Biochemist: The target is a phasin domain-containing protein from Roseobacteraceae, possibly a single domain of it. The site is mostly helical, mixing hydrophobic and charged side chains.

The target sequence is: MAKTQSESKTSGGFDQAAQALFSANPLLGPQAHQFWEVQEKILQEAEQFSKHWFDRRHTAARTALQATAELFGTAPVDPGAAAKVLHDWQMQSAERVAEDVQEWVDFCTRSAEYVTAGEVSANKETLDSVSAAVEDAEHGHAIPV

Our 63-residue minibinder starts as: SNFLEELAESILEGAIEYAEEKLEEGGDDEEEVAEVAAVLFMAYEVALILLTLSRFLDRISSQ

How is each design judged?

Structural biologist: Nothing here is measured at the bench: structures and outcomes alike are computed predictions. Each design makes substitutions in the binder and is compared with the parent sequence, the best one so far.

Biochemist: What do A37Y, F56Y and L57I do?

Structural biologist: All lie in the binder's second helix, which faces the site. Ala37 rests on target Thr68, Phe56 meets target Val101, Trp104 and Val105, and Leu57 grazes that tryptophan. Predicted affinity increases, so all three carry forward. Tyr37 now also reaches target Phe72, Tyr56 keeps only Val105, and Ile57 has no lasting contact. Binder Thr52 gains target Val101, while binder Glu45 sits near the like-charged target Asp100. The added aromatic packing may help, but no substitution is isolated.

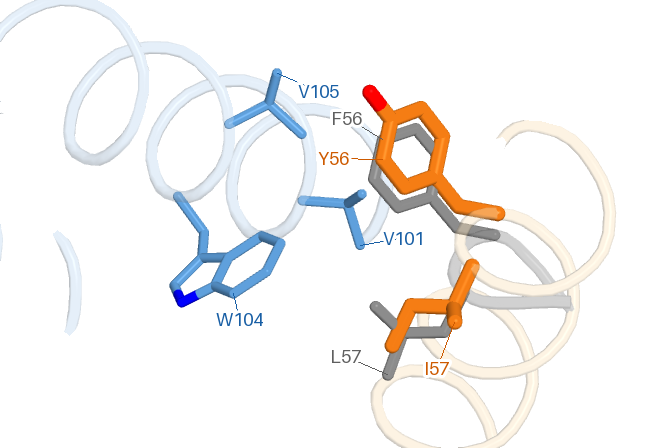
F56Y and L57I near target Val101, Trp104 and Val105, with old side chains gray, new ones orange and target residues blue. In every panel, a dashed line is a polar contact in that particular model; the text counts only contacts that most of the models share.

Biochemist: What about E45K?

Structural biologist: Glu45, midway along that helix, forms salt bridges with target Arg57 and Arg96, hydrogen-bonds to target Ser93 and touches target Trp89. The design comes out far behind in the prediction, with no reliable pose. A positive lysine between two arginines probably turns attraction into repulsion.

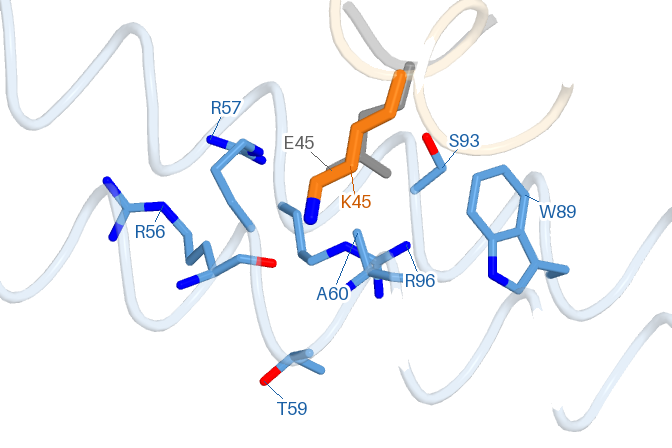
E45K overlaid on the parent pose, near target Arg57, Ser93 and Arg96.

Biochemist: And V33N, E45A and L48A together?

Structural biologist: Val33 contacts target Phe72, Glu45 bridges the target arginines, and Leu48 lies against target Val97. Predicted affinity decreases sharply. The binder's placement is uncertain, but losing a charge and two hydrophobic contacts at once is a plausible cause.

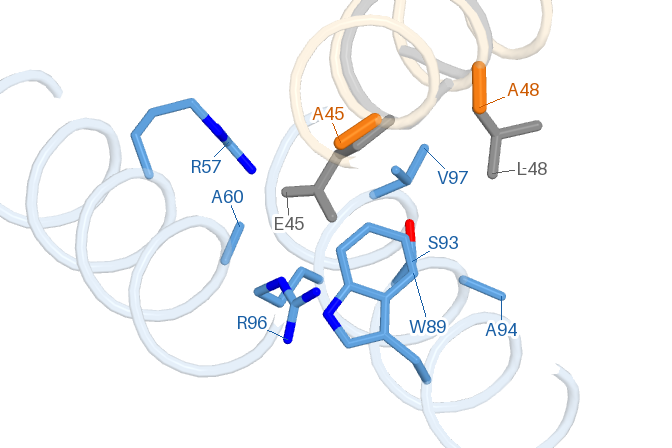
E45A and L48A overlaid on the parent pose, near target Arg57, Arg96 and Val97.

Biochemist: How do M42F, E45L and Y56I fare?

Structural biologist: Met42 covers target Ala60 and Ala61, Glu45 holds its salt bridges, and Tyr56 touches target Val105. This design falls far behind in the prediction and has no dependable pose. Leucine cannot pair with arginine, and a rigid ring may crowd the alanines.

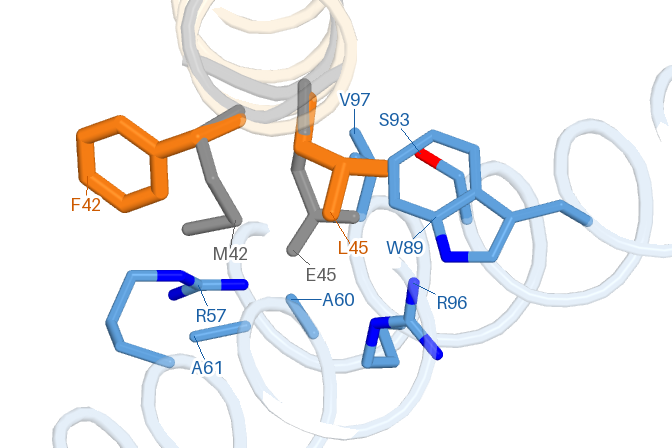
E45L and M42F overlaid on the parent pose, near target Arg57, Ala60, Ala61 and Arg96.

Biochemist: What happens with Y44F?

Structural biologist: Tyr44 leans on target Trp89 and Gln90. There is a large decrease in predicted affinity, and no convincing complex emerges. Only a hydroxyl is removed, and it has no modelled hydrogen bond to the target, so the contacts don't explain this.

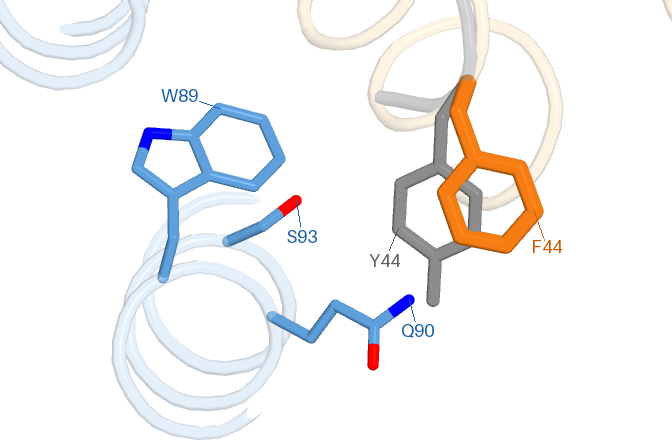
Y44F overlaid on the parent pose, near target Trp89, Gln90 and Ser93.

Biochemist: What about F41M, I49T and Y56F?

Structural biologist: Phe41 sits among target Ala64, Ala67, Thr68, Leu71, Leu86 and Trp89. Ile49 touches target Val97 and Asp100, and Tyr56 meets target Val105. The design comes out ahead in the prediction and becomes the parent sequence.

Met41 keeps target Ala64, Thr68 and Trp89, Thr49 hydrogen-bonds to Asp100, and Phe56 stays on Val105. Binder Ala34, Glu45 and Leu53 gain packing against target Thr68, Arg96 and Val101, respectively, while binder Tyr44 loses its contacts and Thr52 leaves target Val97. A hydroxyl probably suits the aspartate better than a hydrocarbon does, though the credit belongs to the set.

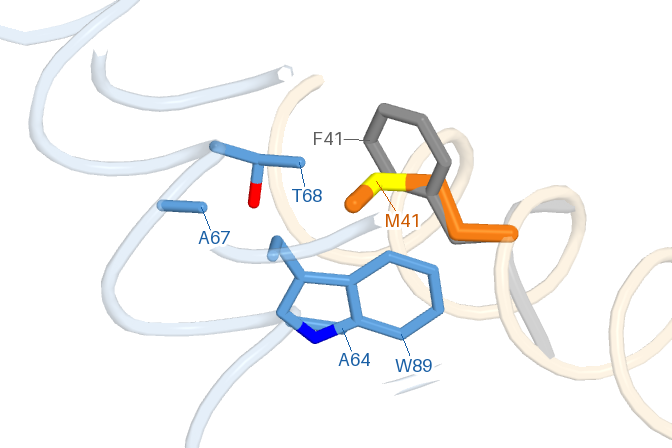
F41M near target Ala64, Thr68 and Trp89, with the old binder overlaid on the new pose.

Biochemist: And E30Q, E45Q and L48E?

Structural biologist: Glu30 brushes target Phe72 and Gly73, Glu45 pairs with the arginines, and Leu48 contacts target Val97. Predicted affinity decreases steeply, leaving no trustworthy pose. Glutamine lacks the charge for a salt bridge, and an acid beside valine is probably unfavorable too.

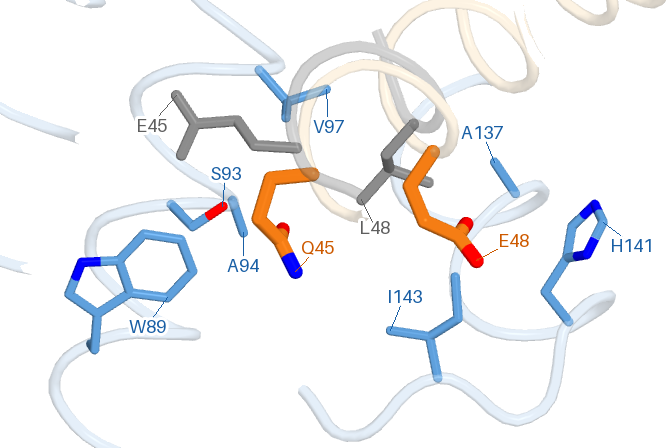
E45Q and L48E overlaid on the parent pose, near target Trp89, Ser93 and Val97.

Biochemist: What comes of A38E, M42W and I60F?

Structural biologist: Ala38 nestles against target Ala64 and Leu65, Met42 covers target Ala60 and Ala61, and binder Ile60 has no consistent partner. The prediction puts this design far behind, without a settled placement. The helices may approach too closely here for a glutamate or a bulky tryptophan.

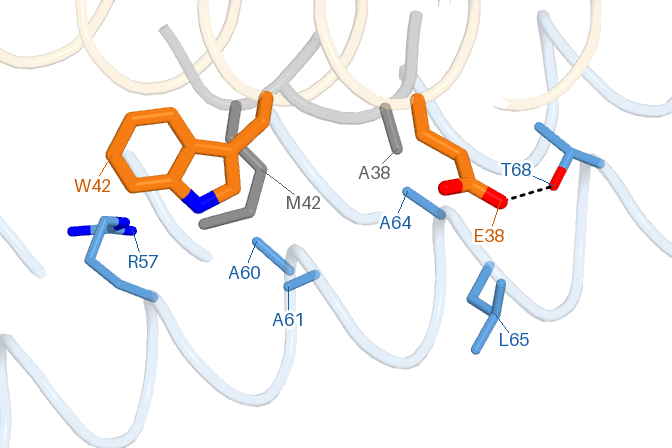
M42W and A38E near target Ala60, Ala61, Ala64 and Leu65.

Biochemist: How about A34E alone?

Structural biologist: Ala34 touches target Thr68 and hydrogen-bonds to it through the backbone. Predicted affinity decreases. Glu34 keeps both interactions and adds target Phe72, so lost contacts aren't the explanation. Partly shielding a charge from water beside that ring may cost more than the packing returns.

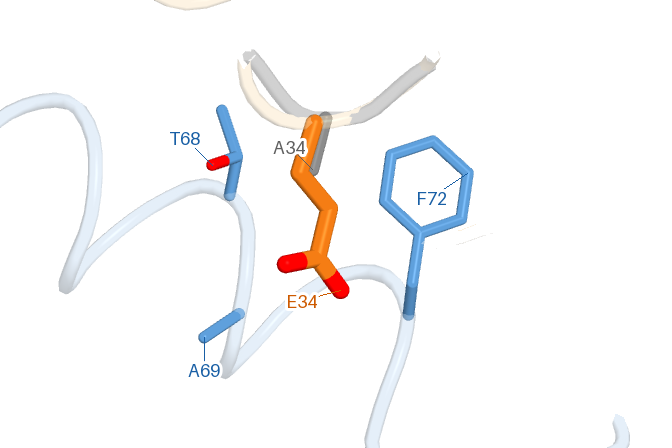
A34E near target Thr68, Ala69 and Phe72.

Biochemist: What do Y37N, E45D and V46T give?

Structural biologist: Tyr37 lies against target Phe72, Glu45 bridges the arginines, and Val46 just reaches target Arg57. They come out far behind in the prediction, with the pose unresolved. Aspartate keeps the charge but may be too short, and the lost aromatic ring could matter as well.

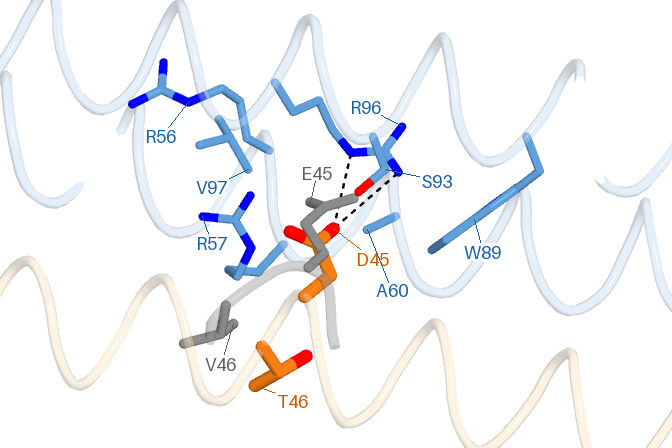
E45D and V46T near target Arg57, Ser93 and Arg96.

Biochemist: And E30D, Y37F and E45F?

Structural biologist: Glu30 skims target Phe72 and Gly73, Tyr37 contacts that same phenylalanine, and Glu45 engages target Arg57, Ser93 and Arg96. Predicted affinity decreases greatly, and no reliable arrangement appears. The first two substitutions are conservative, making the ring between the arginines the likeliest cause.

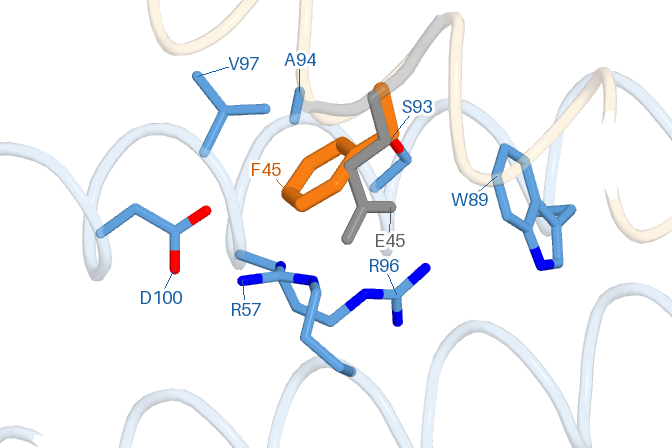
E45F overlaid on the parent pose, near target Arg57, Ser93 and Arg96.

Biochemist: What does M42V do?

Structural biologist: Met42 rests on target Ala60 and Ala61. Predicted affinity increases, and Val42 joins the parent sequence. It touches the same alanines, so the contacts alone don't explain the gain. A compact side chain may fit this flat patch while giving up less flexibility than methionine.

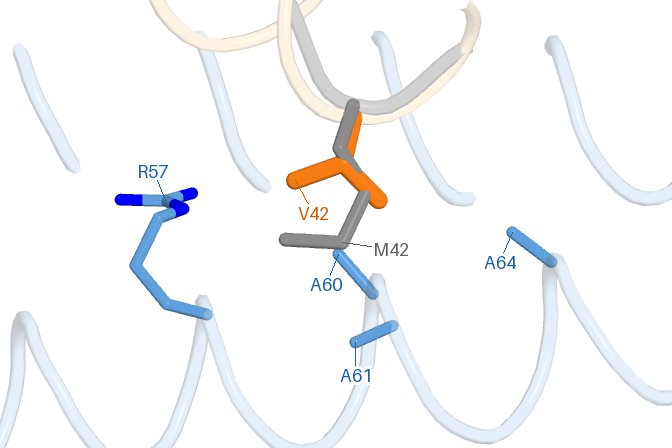
M42V near target Arg57, Ala60, Ala61 and Ala64.

Biochemist: What about E45F, L48F and T49N?

Structural biologist: Glu45 holds the arginines, Leu48 meets target Val97, and Thr49 hydrogen-bonds to target Asp100. This design lands far behind in the prediction, with no credible pose. It removes the salt bridges and may also disturb the neighboring packing and hydrogen bond.

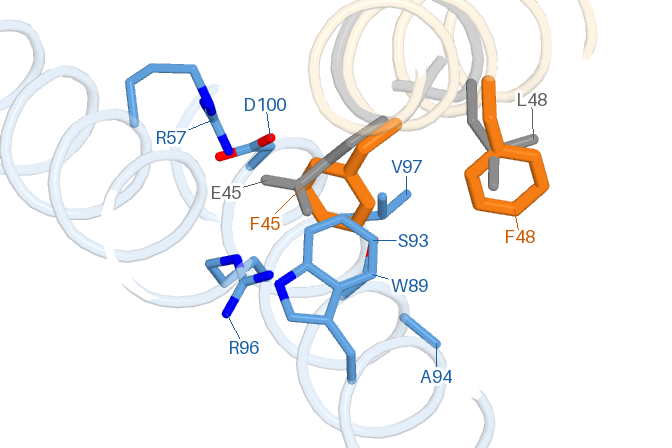
E45F and L48F overlaid on the parent pose, near target Arg57, Arg96 and Val97.

Biochemist: How do E30I, A38Q and L53A compare?

Structural biologist: Glu30 lightly touches target Phe72 and Gly73, Ala38 fits against target Ala64 and Leu65, and Leu53 contacts target Val101 and Trp104. A large decrease in predicted affinity follows, and the placement is uncertain. Glutamine may crowd a tight spot, while alanine probably cannot replace the leucine's hydrophobic surface.

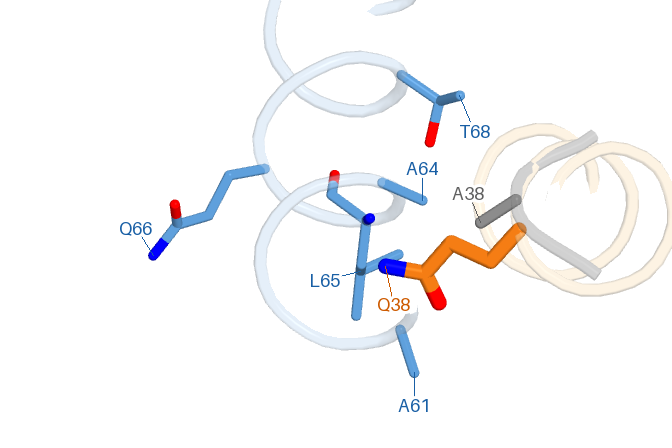
A38Q overlaid on the parent pose, near target Ala64 and Leu65.

Biochemist: And E45D, L48Y and L53N?

Structural biologist: Glu45 pairs with the arginines, while Leu48 and Leu53 cover target Val97, Val101 and Trp104. Predicted affinity decreases sharply, without a dependable pose. A shorter acid and more polar residues along that hydrophobic strip could each contribute.

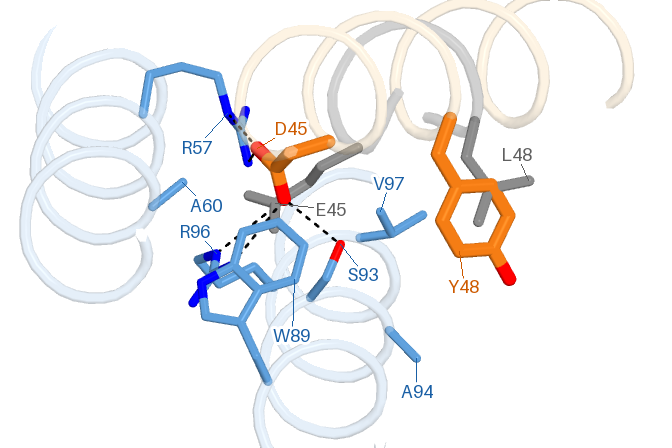
E45D and L48Y near target Arg57, Arg96 and Val97.

Biochemist: What happens with Y37A, A38E and E45S?

Structural biologist: Tyr37 meets target Phe72, Ala38 touches target Ala64 and Leu65, and Glu45 makes its salt bridges. The design comes out far behind in the prediction and cannot be placed reliably. Lost aromatic packing, a crowded charge and missing ion pairs are all plausible reasons.

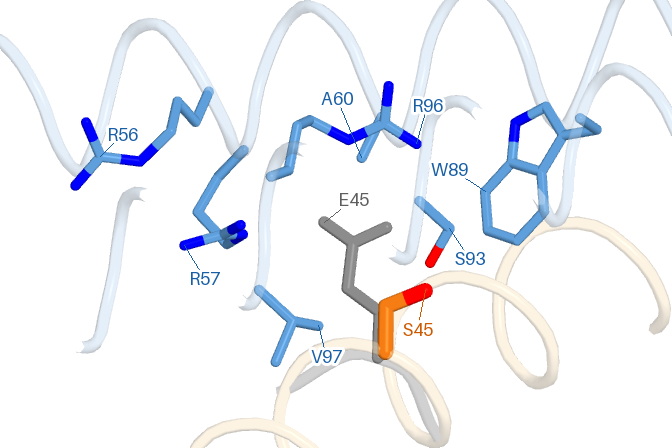
E45S overlaid on the parent pose, near target Arg57, Ser93 and Arg96.

Biochemist: Which design is best overall?

Structural biologist: The one carrying A37Y, F41M, M42V, I49T and L57I. It comes out far ahead of the start in the prediction, with a confidently modelled interface.

Its sequence is: SNFLEELAESILEGAIEYAEEKLEEGGDDEEEVAEVYAVLMVAYEVALTLLTLSRFIDRISSQ

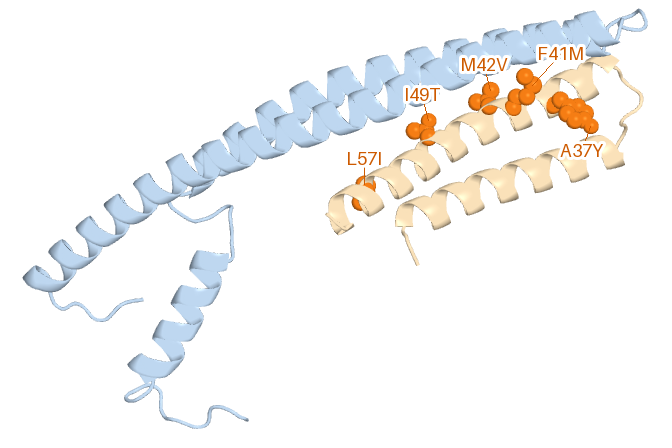
The final complex, with the target pale blue, the binder pale orange and side chains that differ from the start as orange spheres.

Biochemist: So what does this target want from a binder?

Structural biologist: The predictions favor a largely hydrophobic helix face with a glutamate at its center. Binder Glu45 engages target Arg57, Arg96 and Ser93. Every design replacing it falls far behind, even with aspartate, although only lysine is tested alone.

On one side, they favor binder Val33 and Tyr37 against target Phe72, small Ala34 and Ala38 against target Thr68, Ala64 and Leu65, Met41 reaching target Trp89, and compact Val42 on target Ala60 and Ala61. On the other, binder Thr49 offers target Asp100 a hydrogen bond, while binder Leu48, Leu53 and Phe56 cover target Val97, Val101, Trp104 and Val105. Among the gains, only Val42 is isolated.

The predictions disfavor lysine at binder position 45, glutamate at 34 and, for unclear reasons, phenylalanine at 44. Combined substitutions also suggest avoiding long polar side chains at 38, aromatics at 42, and replacing the leucines at 48 and 53.